Client: An exposed tryptophan sits beside two aspartates on a loop of my target, a DUF2750 domain-containing protein from Gammaproteobacteria.

The target sequence is: MSPEDQKALSNLSAEERYDYLLDAIIKNEQVWTLQSVDGVVLMSSDRVECLPIWPHAELAKEWASGDWDDCYPASIDLDSWMSRWLPGMEEDGYSLAMFPSVNEEGIVMTPAELRDQLETED

My starting minibinder is: ELRLVSELTENGFRLRVEGGNYRVFARSRIEELPDGTYRLTVRYTLTPEDEESAAILAASPGAPEIVSIEITEEEAERIRERRRNLLDQ

Backbone model:
């Protein structure tokens, strides 16, 4: 994606990034995470550990710049996301951070909530 | 007056803020130091949840965005294990 498109997406509001992310997951049939030598990159929000996710690899990498520059984007296909990741995360008590950007944190939601949203998006 | 309180739980790291009503986002990485001890480096952001908290935050420029916490080897391995176990989904 162009640097101009990347900047425009990162400047969207949290609600706009959430809507864009849902659309991109379905359209591209994948979701992006960050990984490091220690495993998947996680963050916390209040009392909950969250997996941050992005619609495109470049956005995940941009978020990792600086102190996390040894991280790399990794995709999860939509079938694996729906059948393995969301159920496993729900069981283990993880939530999701929806497309955090360098400018603003993302909306936090549970795996069950995200599954419901993805199943109603057509 | 803002005050950061950190704690490690069985399920991860939590950063809490006293002195206002804030949503706290934190990300962390583990570093093994040359002397064999471990450090959890945490970068955080605060989102005020009411107008009073927003005013307090705006009046507190230069608050650190990164804190370091010494952790035990057992705590470091527990965090790594949780992160690596997600890869097995």
């Amino acid at each position: 994606m162009s640097p101009e498109d990347q900047k425009a997406l990162s400047n969207l509001s949290a609600e706009e990034r959430y809507d864009y992310l849902l659309d991109a997951i379905i359209k591209n049939e994948q979701v992006w995470t960050l990984q490091s030598v220690d495993g998947v990159v996680l963050m916390s929000s209040d009392r909950v550990e969250c997996l941050p996710i992005w619609p495109h690899a470049e956005l995940a990498k941009e978020w990792a710049s600086g102190d996390w520059d040894d991280c790399y984007p990794a995709s999860i296909d939509l079938d694996s996301w729906m059948s393995r990741w969301l159920p496993g995360m729900e069981e283990d008590g993880y939530s999701l951070a929806m497309f955090p950007s360098v400018n603003e944190e993302g909306i936090v939601m549970t795996p069950a909530e995200l599954r419901d949203q993805l199943e109603t998006e057509d | 007056e803002l005050r950061l309180v950190s704690e490690l739980t069985e399920n991860g790291f939590r950063l809490r803020v006293e002195g206002g009503n804030y949503r706290v986002f934190a990300r962390s990485r583990i570093e093994e130091l040359p002397d064999g001890t471990y450090r959890l480096t945490v970068r955080y952001t605060l989102t005020p949840e009411d107008e009073e908290s927003a005013a307090i935050l705006a009046a507190s420029p230069g608050a650190p965005e990164i804190v370091s916490i010494e952790i035990t080897e057992e705590e470091a391995e527990r965090i790594r294990e949780r992160r690596r176990n997600l890869l097995d989904q």

How do they meet?

Consultant: Every structure and outcome here is a computed prediction, untested by experiment. The binder's third strand pairs with the target's backbone at Ser44 and Asp46 and reaches that tryptophan, Trp68. Its second helix lies against target Val40, Leu42 and Tyr94. Substitutions are always in the binder, and each variant is compared with the template, the best design so far.

Client: What happens with phenylalanine 13 to alanine, valine 24 to alanine, alanine 26 to threonine and leucine 86 to asparagine?

Consultant: The variant is a poorer predicted binder, with no reliable placement. The first three positions originally bond to target Ser44 or Asp46 through their backbones. Polar asparagine may suit Leu86's hydrophobic surroundings badly, but its effect isn't isolated.

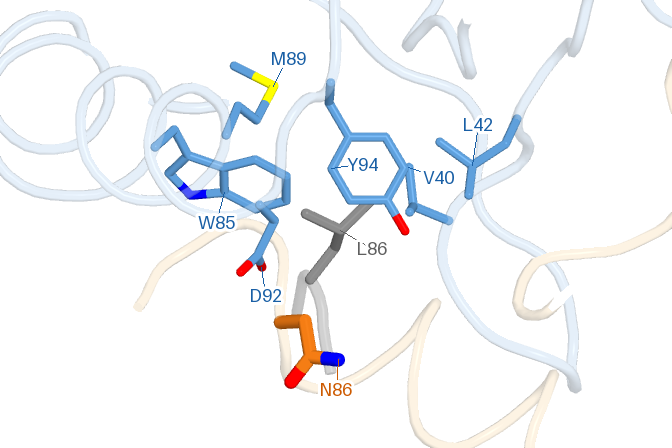
Leucine 86 to asparagine, old side chain gray and new orange, with target residues including Val40, Leu42 and Tyr94 in blue. These views use one predicted model apiece and draw its polar contacts as dashes; the text follows the consensus of the predictions, so the two can differ.

Client: And arginine 29 to glutamate?

Consultant: The modelled interface deteriorates sharply, leaving the binder's position uncertain. Arg29, on the third strand, rests against target Trp68 near Asp67 and Asp70, which probably repel glutamate.

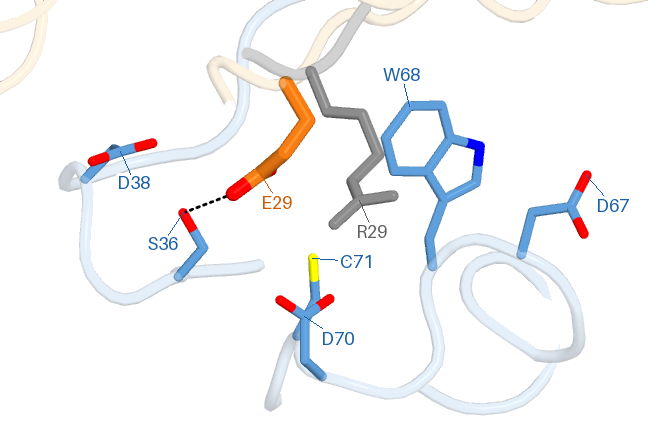
Arginine 29 to glutamate, near target Asp67, Trp68 and Asp70.

Client: Arginine 82 to aspartate, with arginine 84 to phenylalanine?

Consultant: This is predicted to bind more weakly. In the template's second helix, Arg82 forms a salt bridge with target Glu49, and Arg84 bonds to the backbone of target Val37. Neither replacement offers that chemistry, though their actual contacts are unclear.

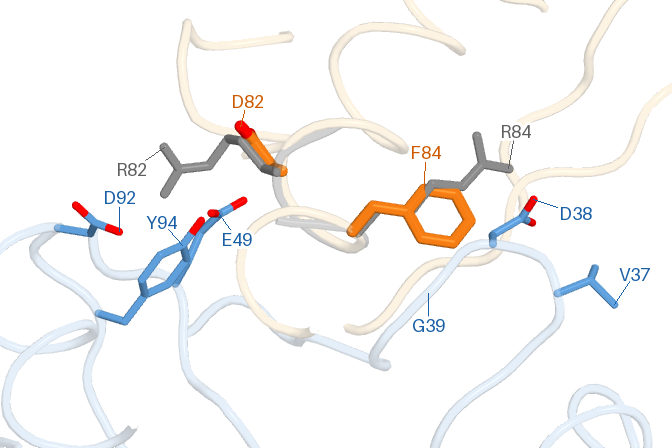
Arginine 82 to aspartate and arginine 84 to phenylalanine, with target Val37, Asp38 and Glu49.

Client: What about arginine 23 to tyrosine?

Consultant: Predicted binding is essentially unchanged, so the template stays. This strand arginine only grazes target Ser45, Asp46 and Val108, and tyrosine merely brushes Asp46.

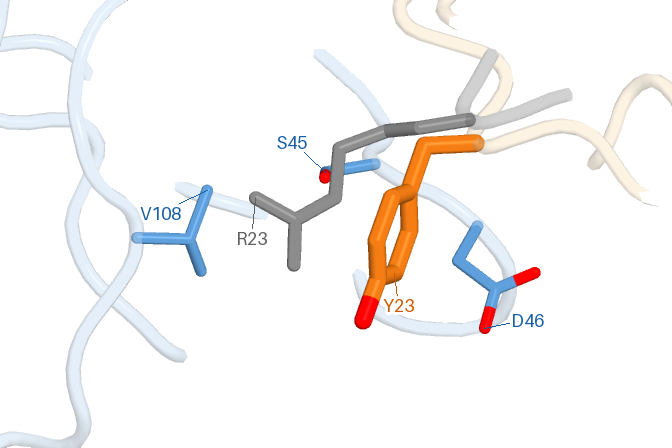
Arginine 23 to tyrosine, beside target Ser45, Asp46 and Val108.

Client: Arginine 43 to tyrosine?

Consultant: The modelled interaction gets weaker, and no dependable arrangement emerges. From the fourth strand, Arg43 lies against target Trp68 and pairs with Asp67. Tyrosine could supply packing, but lacks the charge.

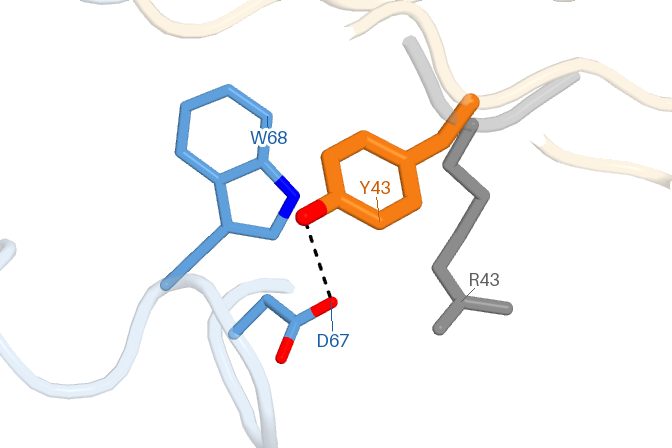
Arginine 43 to tyrosine, beside target Asp67 and Trp68.

Client: Arginine 82 to isoleucine, with arginine 84 to aspartate?

Consultant: That is a much poorer predicted binder, too uncertainly placed to assign contacts. The side chains bonding to target Glu49 and Val37 are gone again, and aspartate near target Asp38 may add repulsion.

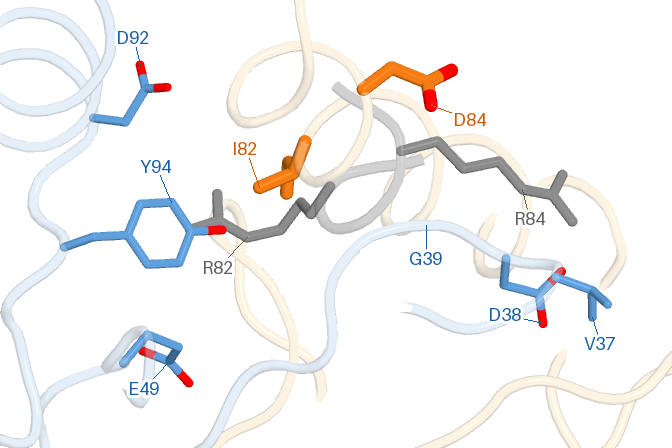
Arginine 82 to isoleucine and arginine 84 to aspartate, with target Asp38, Glu49 and Tyr94.

Client: Arginine 14 to phenylalanine, with arginine 27 to lysine?

Consultant: The modelled interface improves, and this becomes the template. Arg14, on the second strand, sits near the like charge of target Arg47, whereas phenylalanine lies against target Ser44, Arg47, Val48 and Glu49. Lys27 preserves arginine's contacts with target Trp63 and Trp68, and binder Asn85 gains a hydrogen bond to target Asp92. Exchanging repulsion for packing plausibly helps, though the substitutions aren't separated.

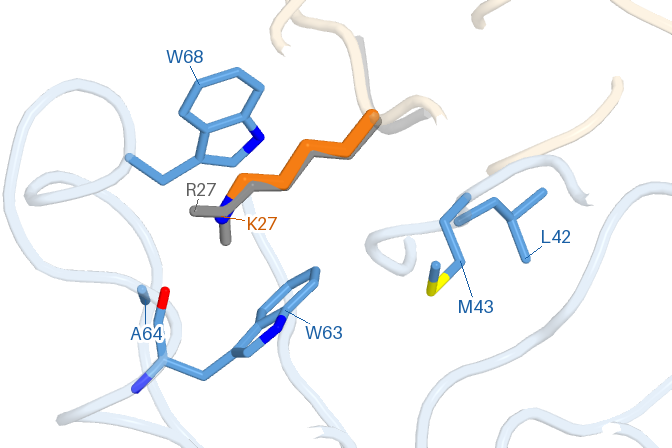
Arginine 27 to lysine, beside target Trp63 and Trp68.

Client: Arginine 23 to glutamine, with leucine 86 to tyrosine?

Consultant: The pair is predicted to bind more weakly. Glutamine keeps a hydrogen bond to target Ser45 but loses the salt bridge Arg23 now makes with target Asp46. Tyrosine gives up target Val40 and Leu42, reaching Met89 and bonding to Asp92, which loses its bond to binder Asn85. Either substitution could be responsible.

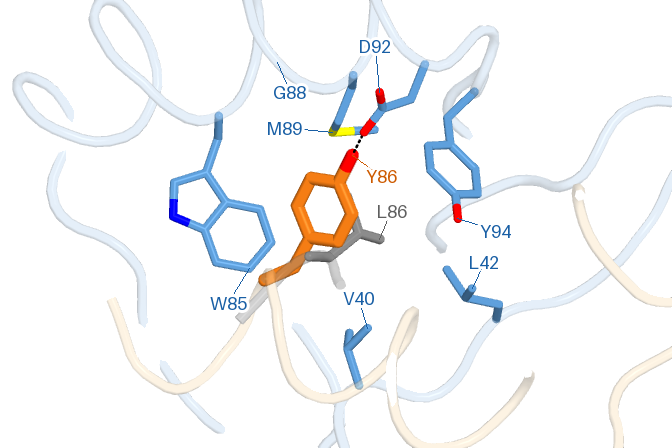
Leucine 86 to tyrosine, among target Val40, Trp85, Asp92 and Tyr94.

Client: How does phenylalanine 25 to aspartate fare?

Consultant: It is a better predicted binder and is carried forward. This third-strand position loses target Val108, still touches Met43, Ser45 and Glu105, and adds a hydrogen bond to Ser45. Binder Arg23 trades its salt bridge for a bond to target Gly106's backbone. These bonds may outweigh having aspartate near the negative Glu105.

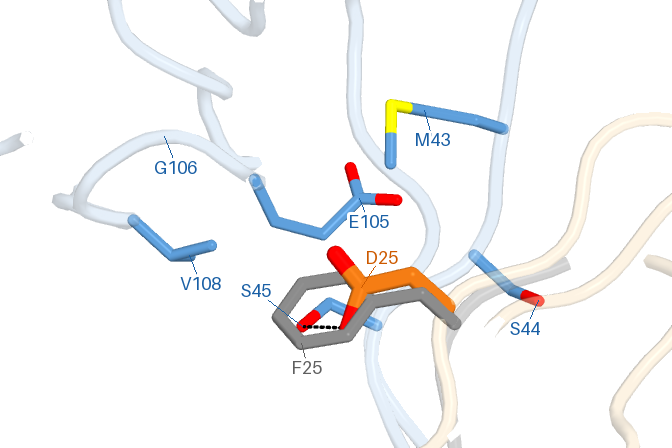
Phenylalanine 25 to aspartate, beside target Met43, Ser45 and Glu105.

Client: Phenylalanine 14 to leucine?

Consultant: The modelled interaction gets weaker. Leucine retains only target Arg47, losing Ser44, Val48 and Glu49, which suggests that the ring's breadth matters beyond its hydrophobicity.

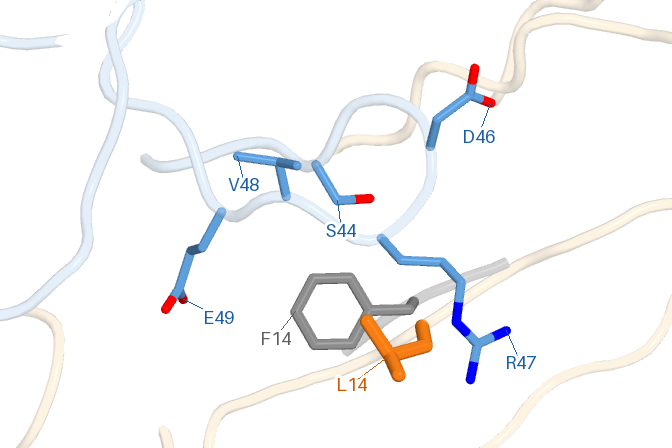
Phenylalanine 14 to leucine, with target Ser44, Arg47, Val48 and Glu49.

Client: Serine 6 to proline, serine 60 to asparagine, proline 61 to alanine and serine 68 to threonine?

Consultant: This variant is predicted to bind more tightly and becomes the template. None of these positions consistently touches the target, before or after, and the small shifts elsewhere don't explain the gain.

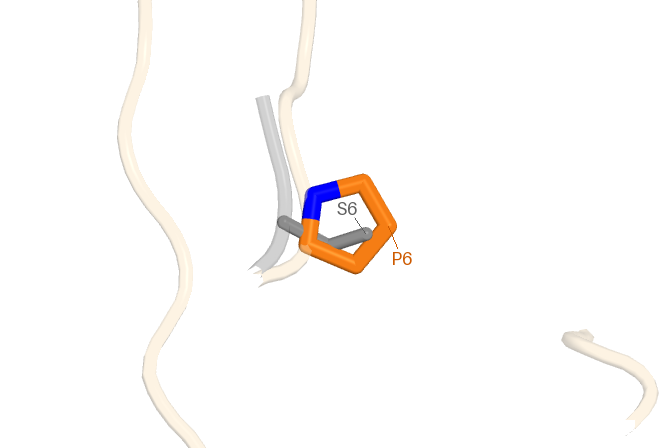
Serine 6 to proline, with no target residue close enough to draw.

Client: Phenylalanine 14 to serine, aspartate 25 to leucine, lysine 27 to alanine and serine 28 to phenylalanine?

Consultant: The modelled interface deteriorates greatly. Ser14 reaches only target Arg47, Leu25 loses the hydrogen bond to target Ser45, Ala27 loses the one to target Trp63, and position 28 stays marginal. Binder Val24's backbone pairing with target Asp46 also goes, so the damage may be cumulative.

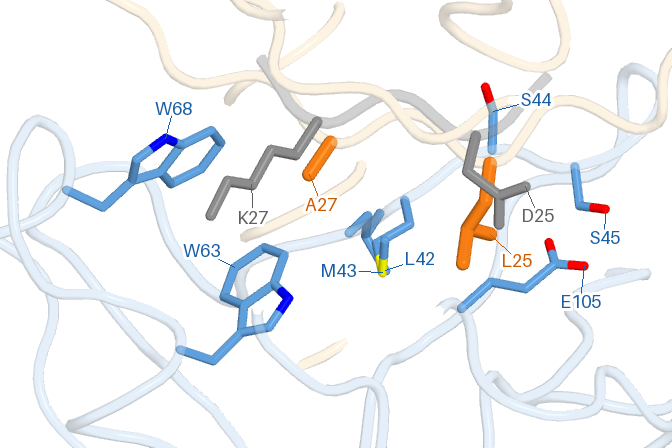
Aspartate 25 to leucine and lysine 27 to alanine, with target Ser45, Trp63 and Trp68.

Client: Arginine 80 to isoleucine, with leucine 86 to phenylalanine?

Consultant: Together they give a poorer predicted binder. Phenylalanine adds target Leu42, Leu51 and Met89 to leucine's contacts, but isoleucine forfeits the salt bridge to target Asp38, and binder Arg82's contacts rearrange. Extra hydrophobic contact apparently doesn't compensate.

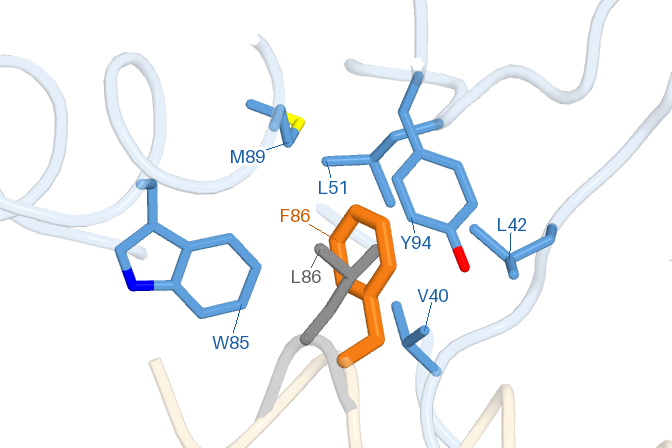
Leucine 86 to phenylalanine, among target Leu42, Leu51, Trp85 and Met89.

Client: Leucine 86 to proline?

Consultant: The modelled interaction gets far weaker. Proline keeps target Val40 and Tyr94 but loses Trp85. Lacking a backbone amide hydrogen, it probably distorts the helix, and binder Arg82 loses bonds to target Asp92 and Tyr94.

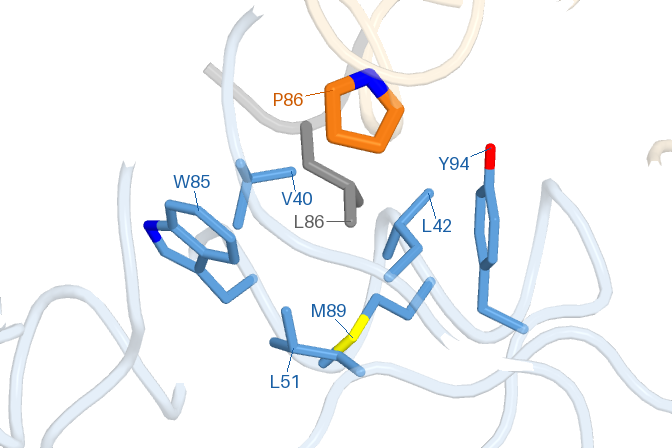
Leucine 86 to proline, among target Val40, Trp85 and Tyr94.

Client: And isoleucine 30 to arginine?

Consultant: It is predicted to bind more weakly. Arginine forms a salt bridge with target Asp38, which isoleucine hardly reaches from the third strand. However, binder Arg82 loses its packing against target Glu49 and its bond to Asp92, so the new pairing may unsettle the helix.

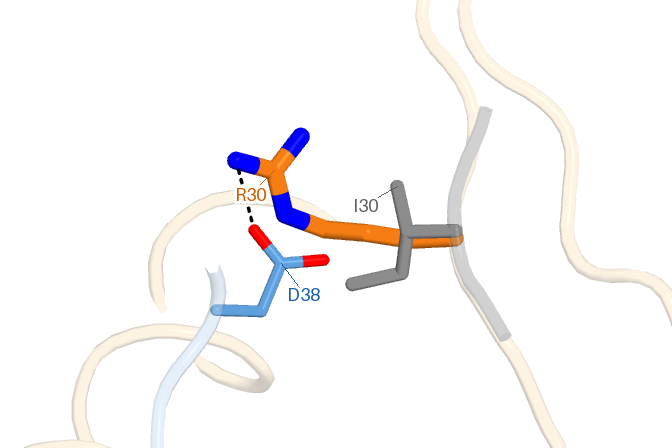
Isoleucine 30 to arginine, beside target Asp38.

Client: Aspartate 25 to lysine, with arginine 84 to lysine?

Consultant: The result is a far poorer predicted binder. Lys25 keeps the bond to target Ser45 and removes the like charge beside Glu105, while position 84 moves from grazing target Asp38 to resting on it. Those contacts don't explain the drop. Binder Arg23 regains its salt bridge but loses bonds to target Ser45 and Gly106, which may contribute.

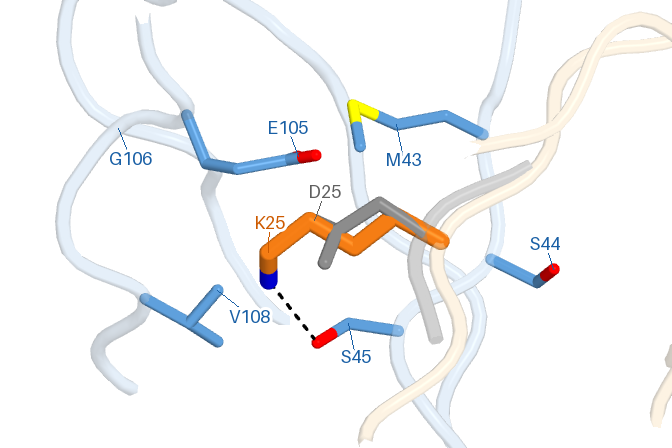
Aspartate 25 to lysine, near target Ser45, Glu105 and Gly106.

Client: Isoleucine 30 to alanine, threonine 45 to alanine, arginine 83 to lysine and arginine 84 to isoleucine?

Consultant: The modelled interface deteriorates. Ala45, on the fourth strand, lacks the hydroxyl that bonds to target Glu105, one possible cause. Lys83 preserves the backbone bond with target Val40, while positions 30 and 84 have little contact either way.

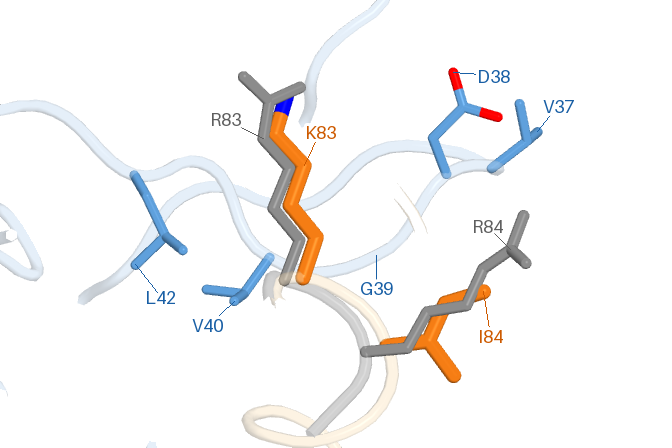
Arginine 83 to lysine and arginine 84 to isoleucine, near target Asp38, Gly39 and Val40.

Client: Which design comes out best?

Consultant: The template carrying Pro6, Phe14, Asp25, Lys27, Asn60, Ala61 and Thr68. It is a far better predicted binder than the start, with a confidently modelled interface.

Its sequence is: ELRLVPELTENGFFLRVEGGNYRVDAKSRIEELPDGTYRLTVRYTLTPEDEESAAILAANAGAPEIVTIEITEEEAERIRERRRNLLDQ

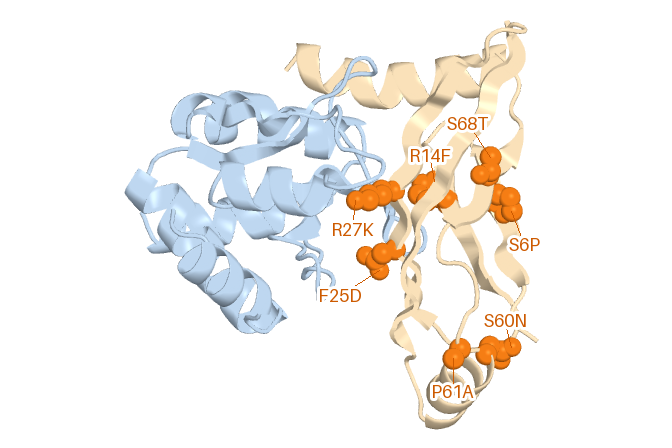
The whole final complex, target pale blue and binder pale orange, with side chains that differ from the start as orange spheres.

Client: So what does this target want?

Consultant: The predictions favor a strand paired through binder positions 24 and 26 with target Asp46 and Ser44. Around it, they favor an aromatic ring at 14, aspartate at 25 with Arg23 bonding alongside, and probably a hydroxyl at 45. Long, positive side chains at 27, 29 and 43 suit target Trp68 and its acidic loop.

On the binder's helix, they favor arginines at 80 and 82, facing target Asp38 and Glu49, and leucine at 86 against the hydrophobic patch, though much of that evidence comes from combined substitutions. They argue against acidic residues at 29, 82 or 84, smaller side chains at 14, proline at 86, and adding a salt bridge or bulk at the expense of existing contacts.